# Designing a Minibinder Against a Cypionkella Metallophosphoesterase

A phenylalanine on a short helix offered a broad aromatic face at this site, beside loops bearing histidines and a lysine. The target was a metallophosphoesterase from Cypionkella sp., possibly one domain of the full protein, and the binder was a 63-residue helical miniprotein. All structures and outcomes described here were computed, and none was measured in an experiment.

Target sequence: MMQWFTADCHFGHFNVIPSCGRPFSDVAEMNAHMLDAYVARVLSGDDLWVLGDFAIAKTADGGRDVVRDIFRRIPGKKHLILGNHDLPWVKELGWESIDDFKEIKIEGRRVSLSHYPMLTFPGARHGAIQMFGHVHQNWRGSRNSVNVGVDVFDFRPVTLSEVLDRAKLLPVNAHWDEVEPGVTVDGPSISLG

Starting binder: RKLTKEEIQKLLNIADDYSEYLYEQLEIAKKTGRNPFYTEEELEQMIEEVEEYLDILEELYKQ

Backbone model:
Amino acid sequence: MMQWFTADCHFGHFNVIPSCGRPFSDVAEMNAHMLDAYVARVLSGDDLWVLGDFAIAKTADGGRDVVRDIFRRIPGKKHLILGNHDLPWVKELGWESIDDFKEIKIEGRRVSLSHYPMLTFPGARHGAIQMFGHVHQNWRGSRNSVNVGVDVFDFRPVTLSEVLDRAKLLPVNAHWDEVEPGVTVDGPSISLG
Amino acid sequence: RKLTKEEIQKLLNIADDYSEYLYEQLEIAKKTGRNPFYTEEELEQMIEEVEEYLDILEELYKQ
């Protein structure tokens, strides 16, 4: 069973296309592309963590019904970490869980889930990683705190392994020495674990 | 005069922000039975109006 991470889908939302430079001509194309990408990766036994801003759609144009259908068609157990645009109708879609913040553990690694980027978080001194959204294409994150939004991951969900591979290419947080003094961001060399 | 795409996008942002605000106020009104400024019916009408403006702005932007 796999754990998948994503954020800032904005299903149904026209204005995200021009404002974030998304390579789609309209909402229907964007919705279909992302749905296909999610269905291609997430299996029925997996967990999908959506770190906020799942959908924005108008009441009157049928866009919410389209999003409800998309949600139903995405496989796996879907978990929501609340973003700033997740209105009540989004929270009512049938999520396995809804939280403002969540810490999970994957193969011994602590993972902090929030819609917003964090300068420090539980276990940061000991190799924990933070995943976030909100900032869209503007910032990929830092060595220990990674943007998992669709705008920086080709409009598809990602695994912890893929997040860690991205993190290796990212600079250290400019405030690391202030928030976690005396600890290198990469942690100790551990040939034993 | 004709609006530029940049101007239309700014108006879209304003209307999106206002729509979100109205939906939040409607939820408060439904849960508590009161809103200091507007009734549920007034909020629902204002939401319909802003969504019509969003439709217009989206069409203009697509040109």

Each trial made one or more substitutions in the running best, initially the starting binder, and was compared with it.

## Trial 1: Glu20Leu, Glu51Leu, Asp55Gly and Tyr61Ser

Computed binding went down sharply with these four substitutions, and they were discarded. In the starting binder, Glu20 hydrogen-bonded to target His85, Glu51 bonded to the target backbone at Thr59 and Ala60, Asp55 formed a salt bridge with target Lys58, and Tyr61 lay against target Phe14 and Pro18. The variant could not be placed reliably on the target, and the loss could not be assigned to any one change.

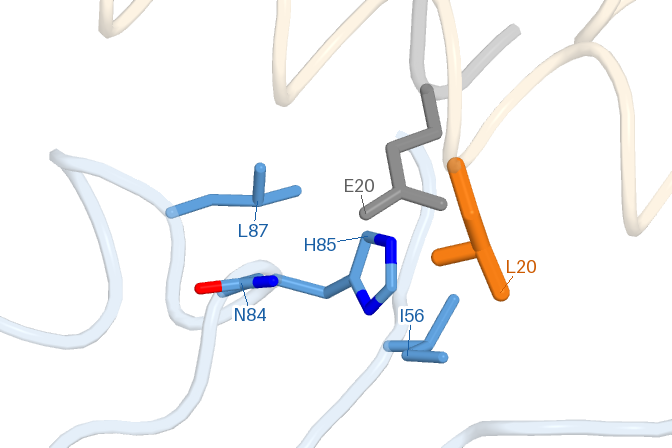
Glu20Leu near target Ile56, Asn84, His85 and Leu87, with the old side chain gray, the new one orange and target residues blue. These views use one predicted model apiece and draw its polar contacts as dashes; the text counts only contacts that most of the models share.

## Trial 2: Glu51Met

Glu51Met alone sent computed binding far down, so the glutamate stayed. From the binder's second helix, it had rested on target Lys58 and bonded to the backbone of the adjoining loop. Methionine has a similar reach but no carboxylate to accept hydrogen bonds, which probably explains why no dependable complex emerged.

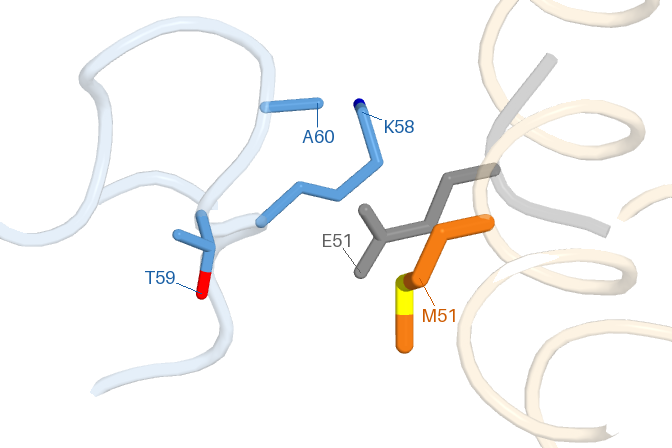
Glu51Met beside target Lys58, Thr59 and Ala60.

## Trial 3: Leu12Tyr

With Leu12Tyr, computed binding went down, and the change was dropped. The leucine, on the binder's first helix, had nestled against target Phe14 and Asn15. The tyrosine variant's position was uncertain, but a rigid ring may have been too bulky for that space.

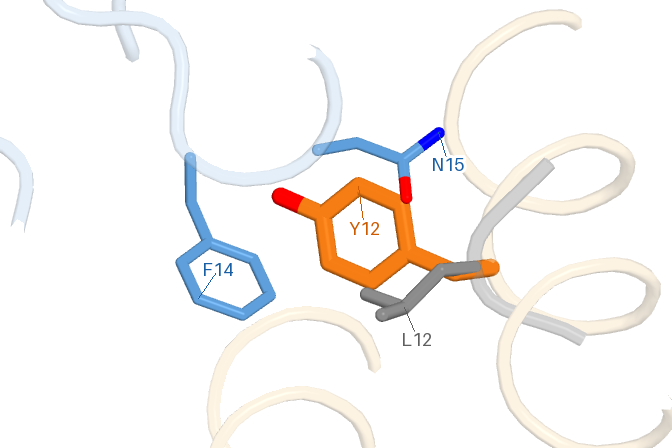
Leu12Tyr next to target Phe14 and Asn15.

## Trial 4: Gln9Leu

Computed binding went up with Gln9Leu, making this the running best. Both side chains touched target Pro18, but leucine plausibly made a better partner for the nonpolar proline ring. Two hydrogen bonds also appeared nearby, from the binder's Leu12 backbone to target Asn15 and from binder Asn13 to target Ser19.

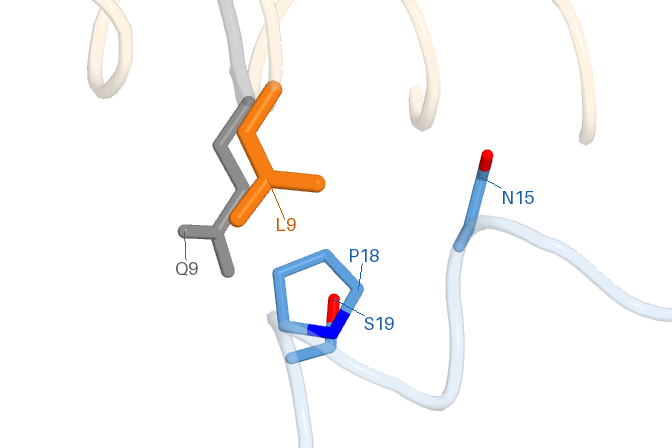
Gln9Leu with target Asn15, Pro18 and Ser19.

## Trial 5: Leu12Met, Asn13Thr, Tyr23Glu and Asp55Ser

Together these substitutions raised computed binding, and all four were carried forward. Binder Tyr23 had hydrogen-bonded to target Thr59 and Arg64; glutamate instead formed a salt bridge with Arg64 while still touching Leu87. Met12 kept the contact with target Phe14 but lost those with Asn15, and Thr13 bonded to Asn15 but no longer to Ser19.

Ser55 gave up the salt bridge to target Lys58, while binder Glu51 gained a further bond to Thr59. The new charge pair at Arg64 was an appealing explanation, but no variant isolated it.

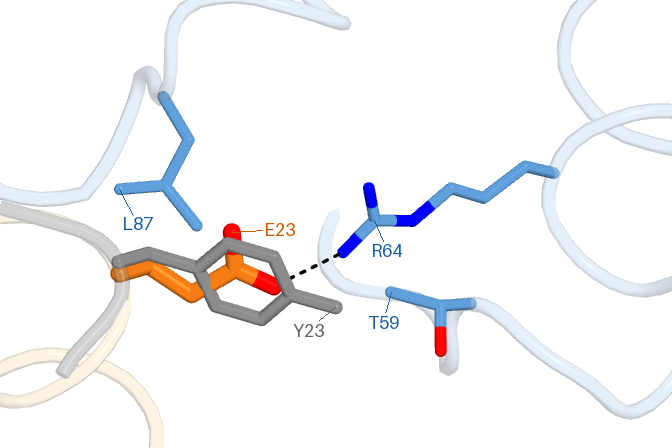
Tyr23Glu among target Thr59, Arg64 and Leu87.

## Trial 6: Lys30Arg

Lys30Arg left computed binding essentially level and was not kept. Neither side chain made a lasting contact with the target, and the binder's charge was preserved.

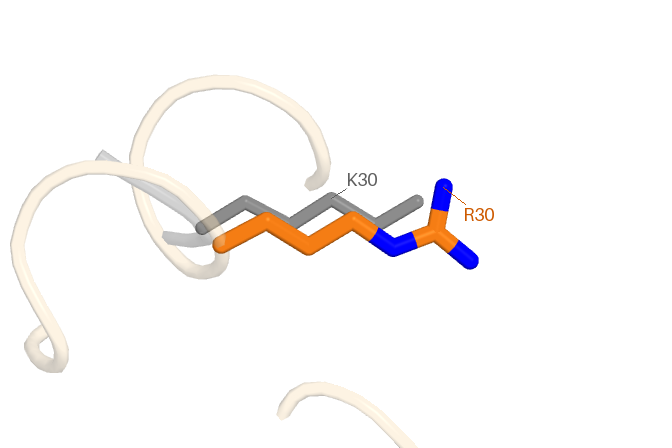
Lys30Arg, with no target residue close enough to draw.

## Trial 7: Met12Leu and Gln25Glu

Computed binding held steady with this pair, so the running best stood. Leucine at binder position 12 met target Phe14 as methionine had, and position 25 stayed clear of the target either way. Either aliphatic side chain seemed to suit Phe14.

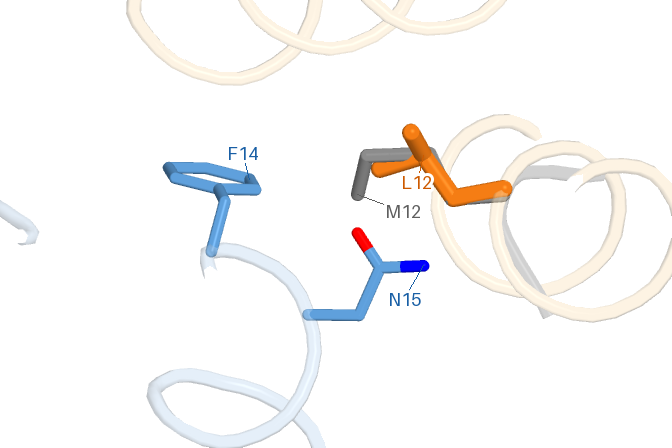
Met12Leu alongside target Phe14 and Asn15.

## Trial 8: Leu54Ile

Leu54Ile made no appreciable difference to computed binding, and leucine remained. It had only grazed target Lys58, whereas isoleucine settled against that residue. The closer contact brought no clear benefit in this binder.

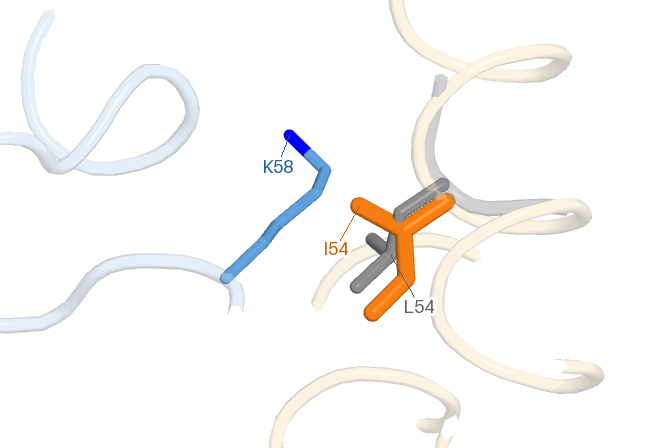
Leu54Ile beside target Lys58.

## Trial 9: Glu51Arg

Computed binding went down steeply with Glu51Arg, which was rejected. Binder Glu51 had been bonding to target Thr59 and the Ala60 backbone while lying against Lys58. Arginine, like methionine earlier, yielded no trustworthy pose. Both lacked the carboxylate that the loop appeared to need, and arginine also brought positive charge toward target Lys58 and Arg64.

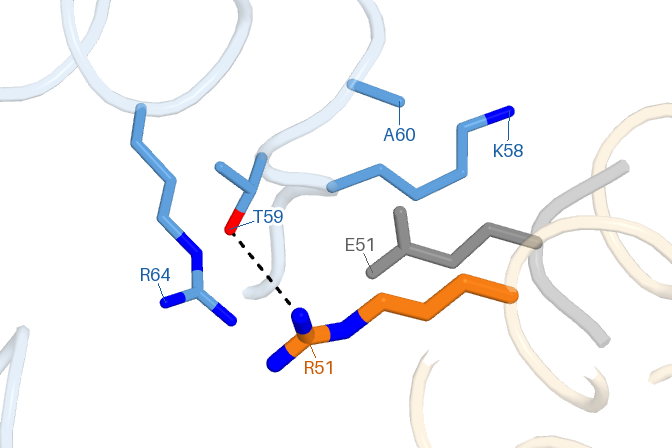
Glu51Arg near target Lys58, Thr59, Ala60 and Arg64.

## Trial 10: Asp16Glu and Glu27His

This pair pushed computed binding up and became part of the running best. Binder Glu16 retained the aspartate's hydrogen bonds to target His13 and Asn15, and its longer chain added packing against His13. His27 touched target Pro88 as the glutamate had, and binder Met12 gained contact with Asn15. A snugger fit here may have helped, although the two substitutions were never tested apart.

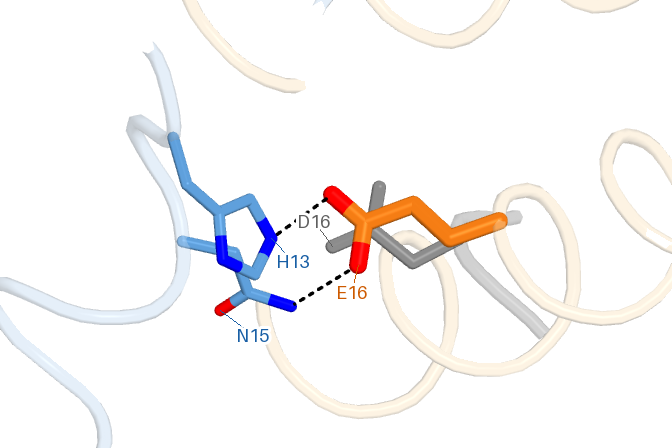
Asp16Glu facing target His13 and Asn15.

## Trial 11: Leu54Ile

On the updated binder, Leu54Ile made computed binding go up, and it was retained. Isoleucine again turned a glancing contact with target Lys58 into real packing, presumably along the lysine's hydrocarbon stem, while binder Glu51 lost its bond to the Ala60 backbone. The contacts did not explain why the outcome differed from trial 8, though the binder had changed at positions 16 and 27.

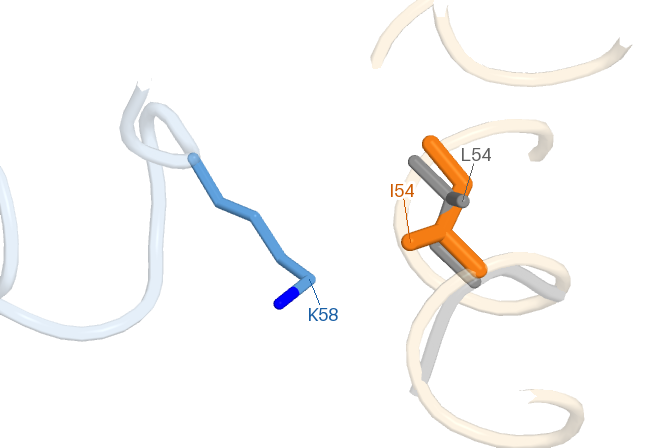
Leu54Ile and target Lys58.

## Trial 12: Glu58Ser

Glu58Ser lowered computed binding and was set aside. The binder's Glu58 had both leaned on target Phe14 and formed a salt bridge with the target's Lys58. Serine kept only the Phe14 contact, suggesting that the charge pair mattered. Binder Glu16 also stopped packing against target Asn15.

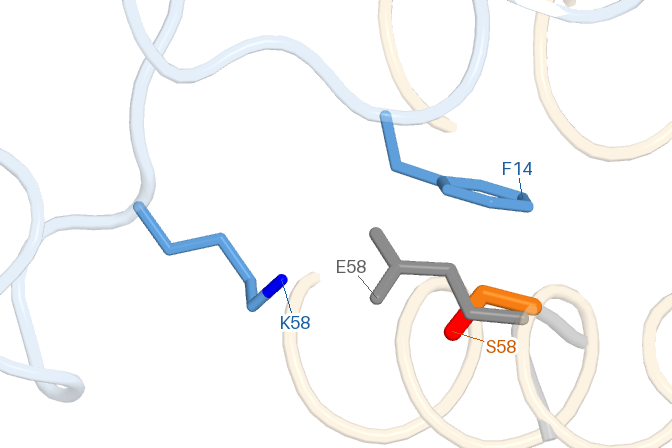
Binder Glu58Ser with target Phe14 and Lys58.

## Trial 13: Ser55Asn

Computed binding scarcely moved with Ser55Asn, and serine stayed. Asparagine lay against target Lys58, which serine had only brushed, and binder Glu51 recovered its bond to the Ala60 backbone. These added contacts gave no evident advantage.

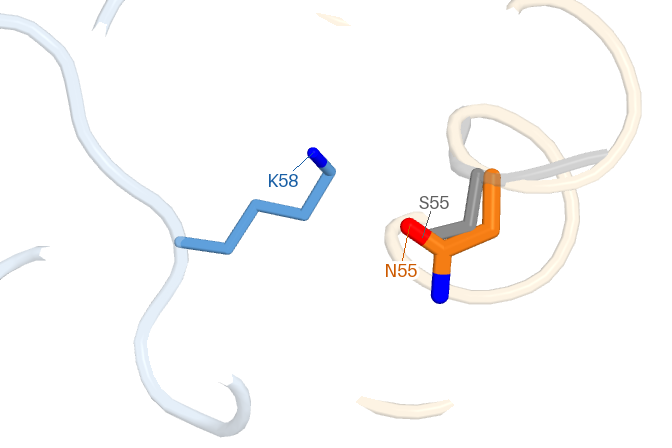
Ser55Asn next to target Lys58.

## Trial 14: Glu58Lys

Computed binding went down with Glu58Lys, so it was not adopted. The new lysine still touched target Phe14, but the salt bridge to the target's Lys58 was gone. Binder Glu16 also lost its contacts with target Asn15, and Ile54 its packing with target Lys58. Since serine and lysine both fared worse, the missing negative charge was the likeliest shared cause.

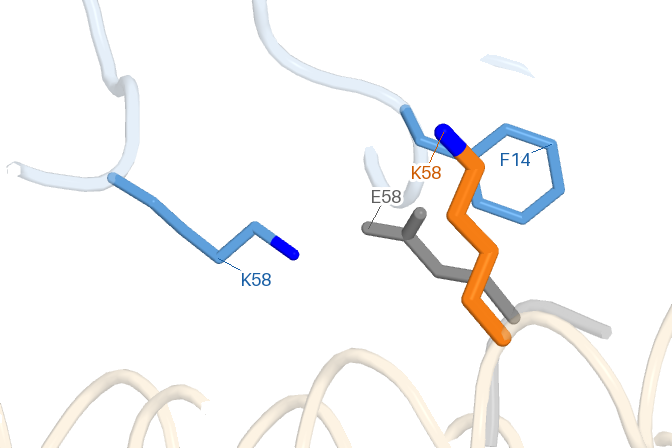
Binder Glu58Lys near target Phe14 and Lys58.

## Trial 15: Glu49Asp

After Glu49Asp, computed binding was about the same, and the running best was unchanged. Neither acid engaged the target steadily from this second-helix position. Binder Glu51 again regained its bond to target Ala60, without apparent benefit.

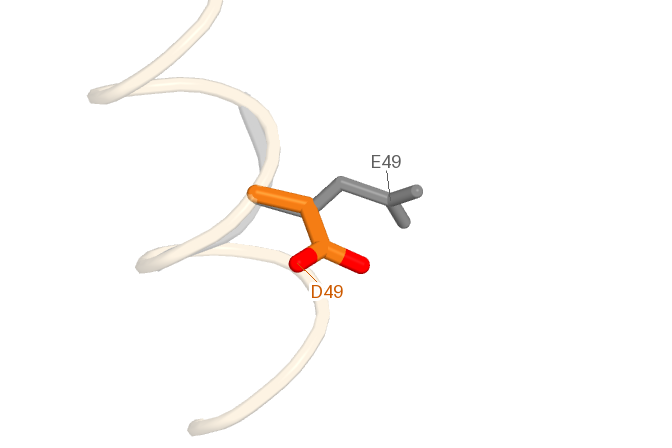
Glu49Asp, with no target residue within drawing range.

## Trial 16: Glu16Met and Glu20Ser

These two substitutions drove computed binding far down and were discarded. Binder Glu16 had bonded to target His13 and Asn15, whereas methionine merely skimmed Ile56. Ser20 still touched target Leu87 but lost the glutamate's hydrogen bond and packing with His85. Binder Glu51's restored bond to Ala60 did not compensate. Losing both histidine partners probably caused the fall, though their separate shares remained unknown.

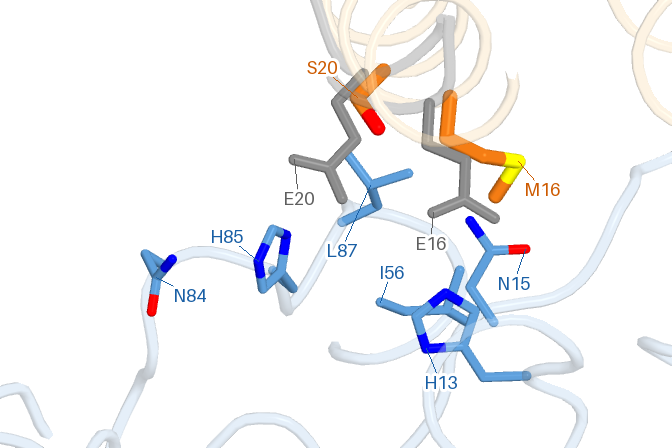
Glu16Met and Glu20Ser among target His13, Asn15, Ile56, Asn84, His85 and Leu87.

## The final design

The overall best came from trial 11 and carried Gln9Leu, Leu12Met, Asn13Thr, Asp16Glu, Tyr23Glu, Glu27His, Leu54Ile and Asp55Ser. Its computed binding was far above the starting binder's, and its interface was modelled with confidence.

Final binder: RKLTKEEILKLMTIAEDYSEYLEEQLHIAKKTGRNPFYTEEELEQMIEEVEEYISILEELYKQ

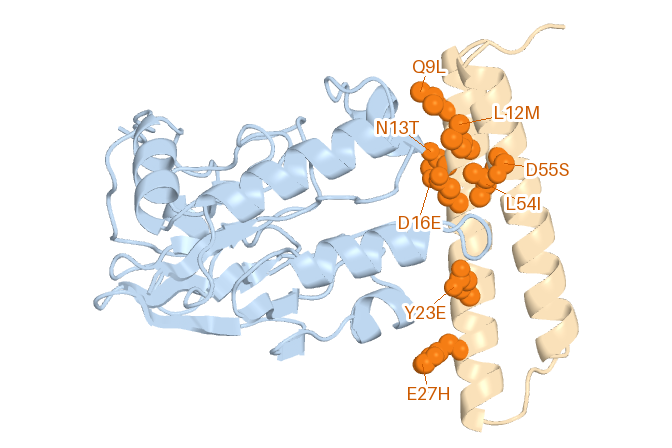
The final complex, with the target pale blue, the binder pale orange and side chains that differ from the start as orange spheres.

## What this target wants from a binder

The predictions favored well-placed carboxylates. The clearest cases were binder Glu51, against the target's Lys58–Thr59 loop, and binder Glu58, paired with target Lys58. Binder Glu16 and Glu20, facing target His13, Asn15 and His85, appeared important as a pair. Binder Glu23 complemented target Arg64, although it was tested only in a group.

Around these, the predictions favored aliphatic side chains on the binder: leucine at 9 against target Pro18, methionine or leucine at 12 against Phe14, and, in the later background, isoleucine at 54 against Lys58. Binder Tyr61 and Lys62 also covered Phe14 but were never varied alone.

The changes to avoid, by these predictions, were neutral or positive replacements at binder positions 51 and 58, removal of the acids at 16 and 20 together, and tyrosine at 12. Conservative swaps at positions without target contacts, such as 30 and 49, made little predicted difference.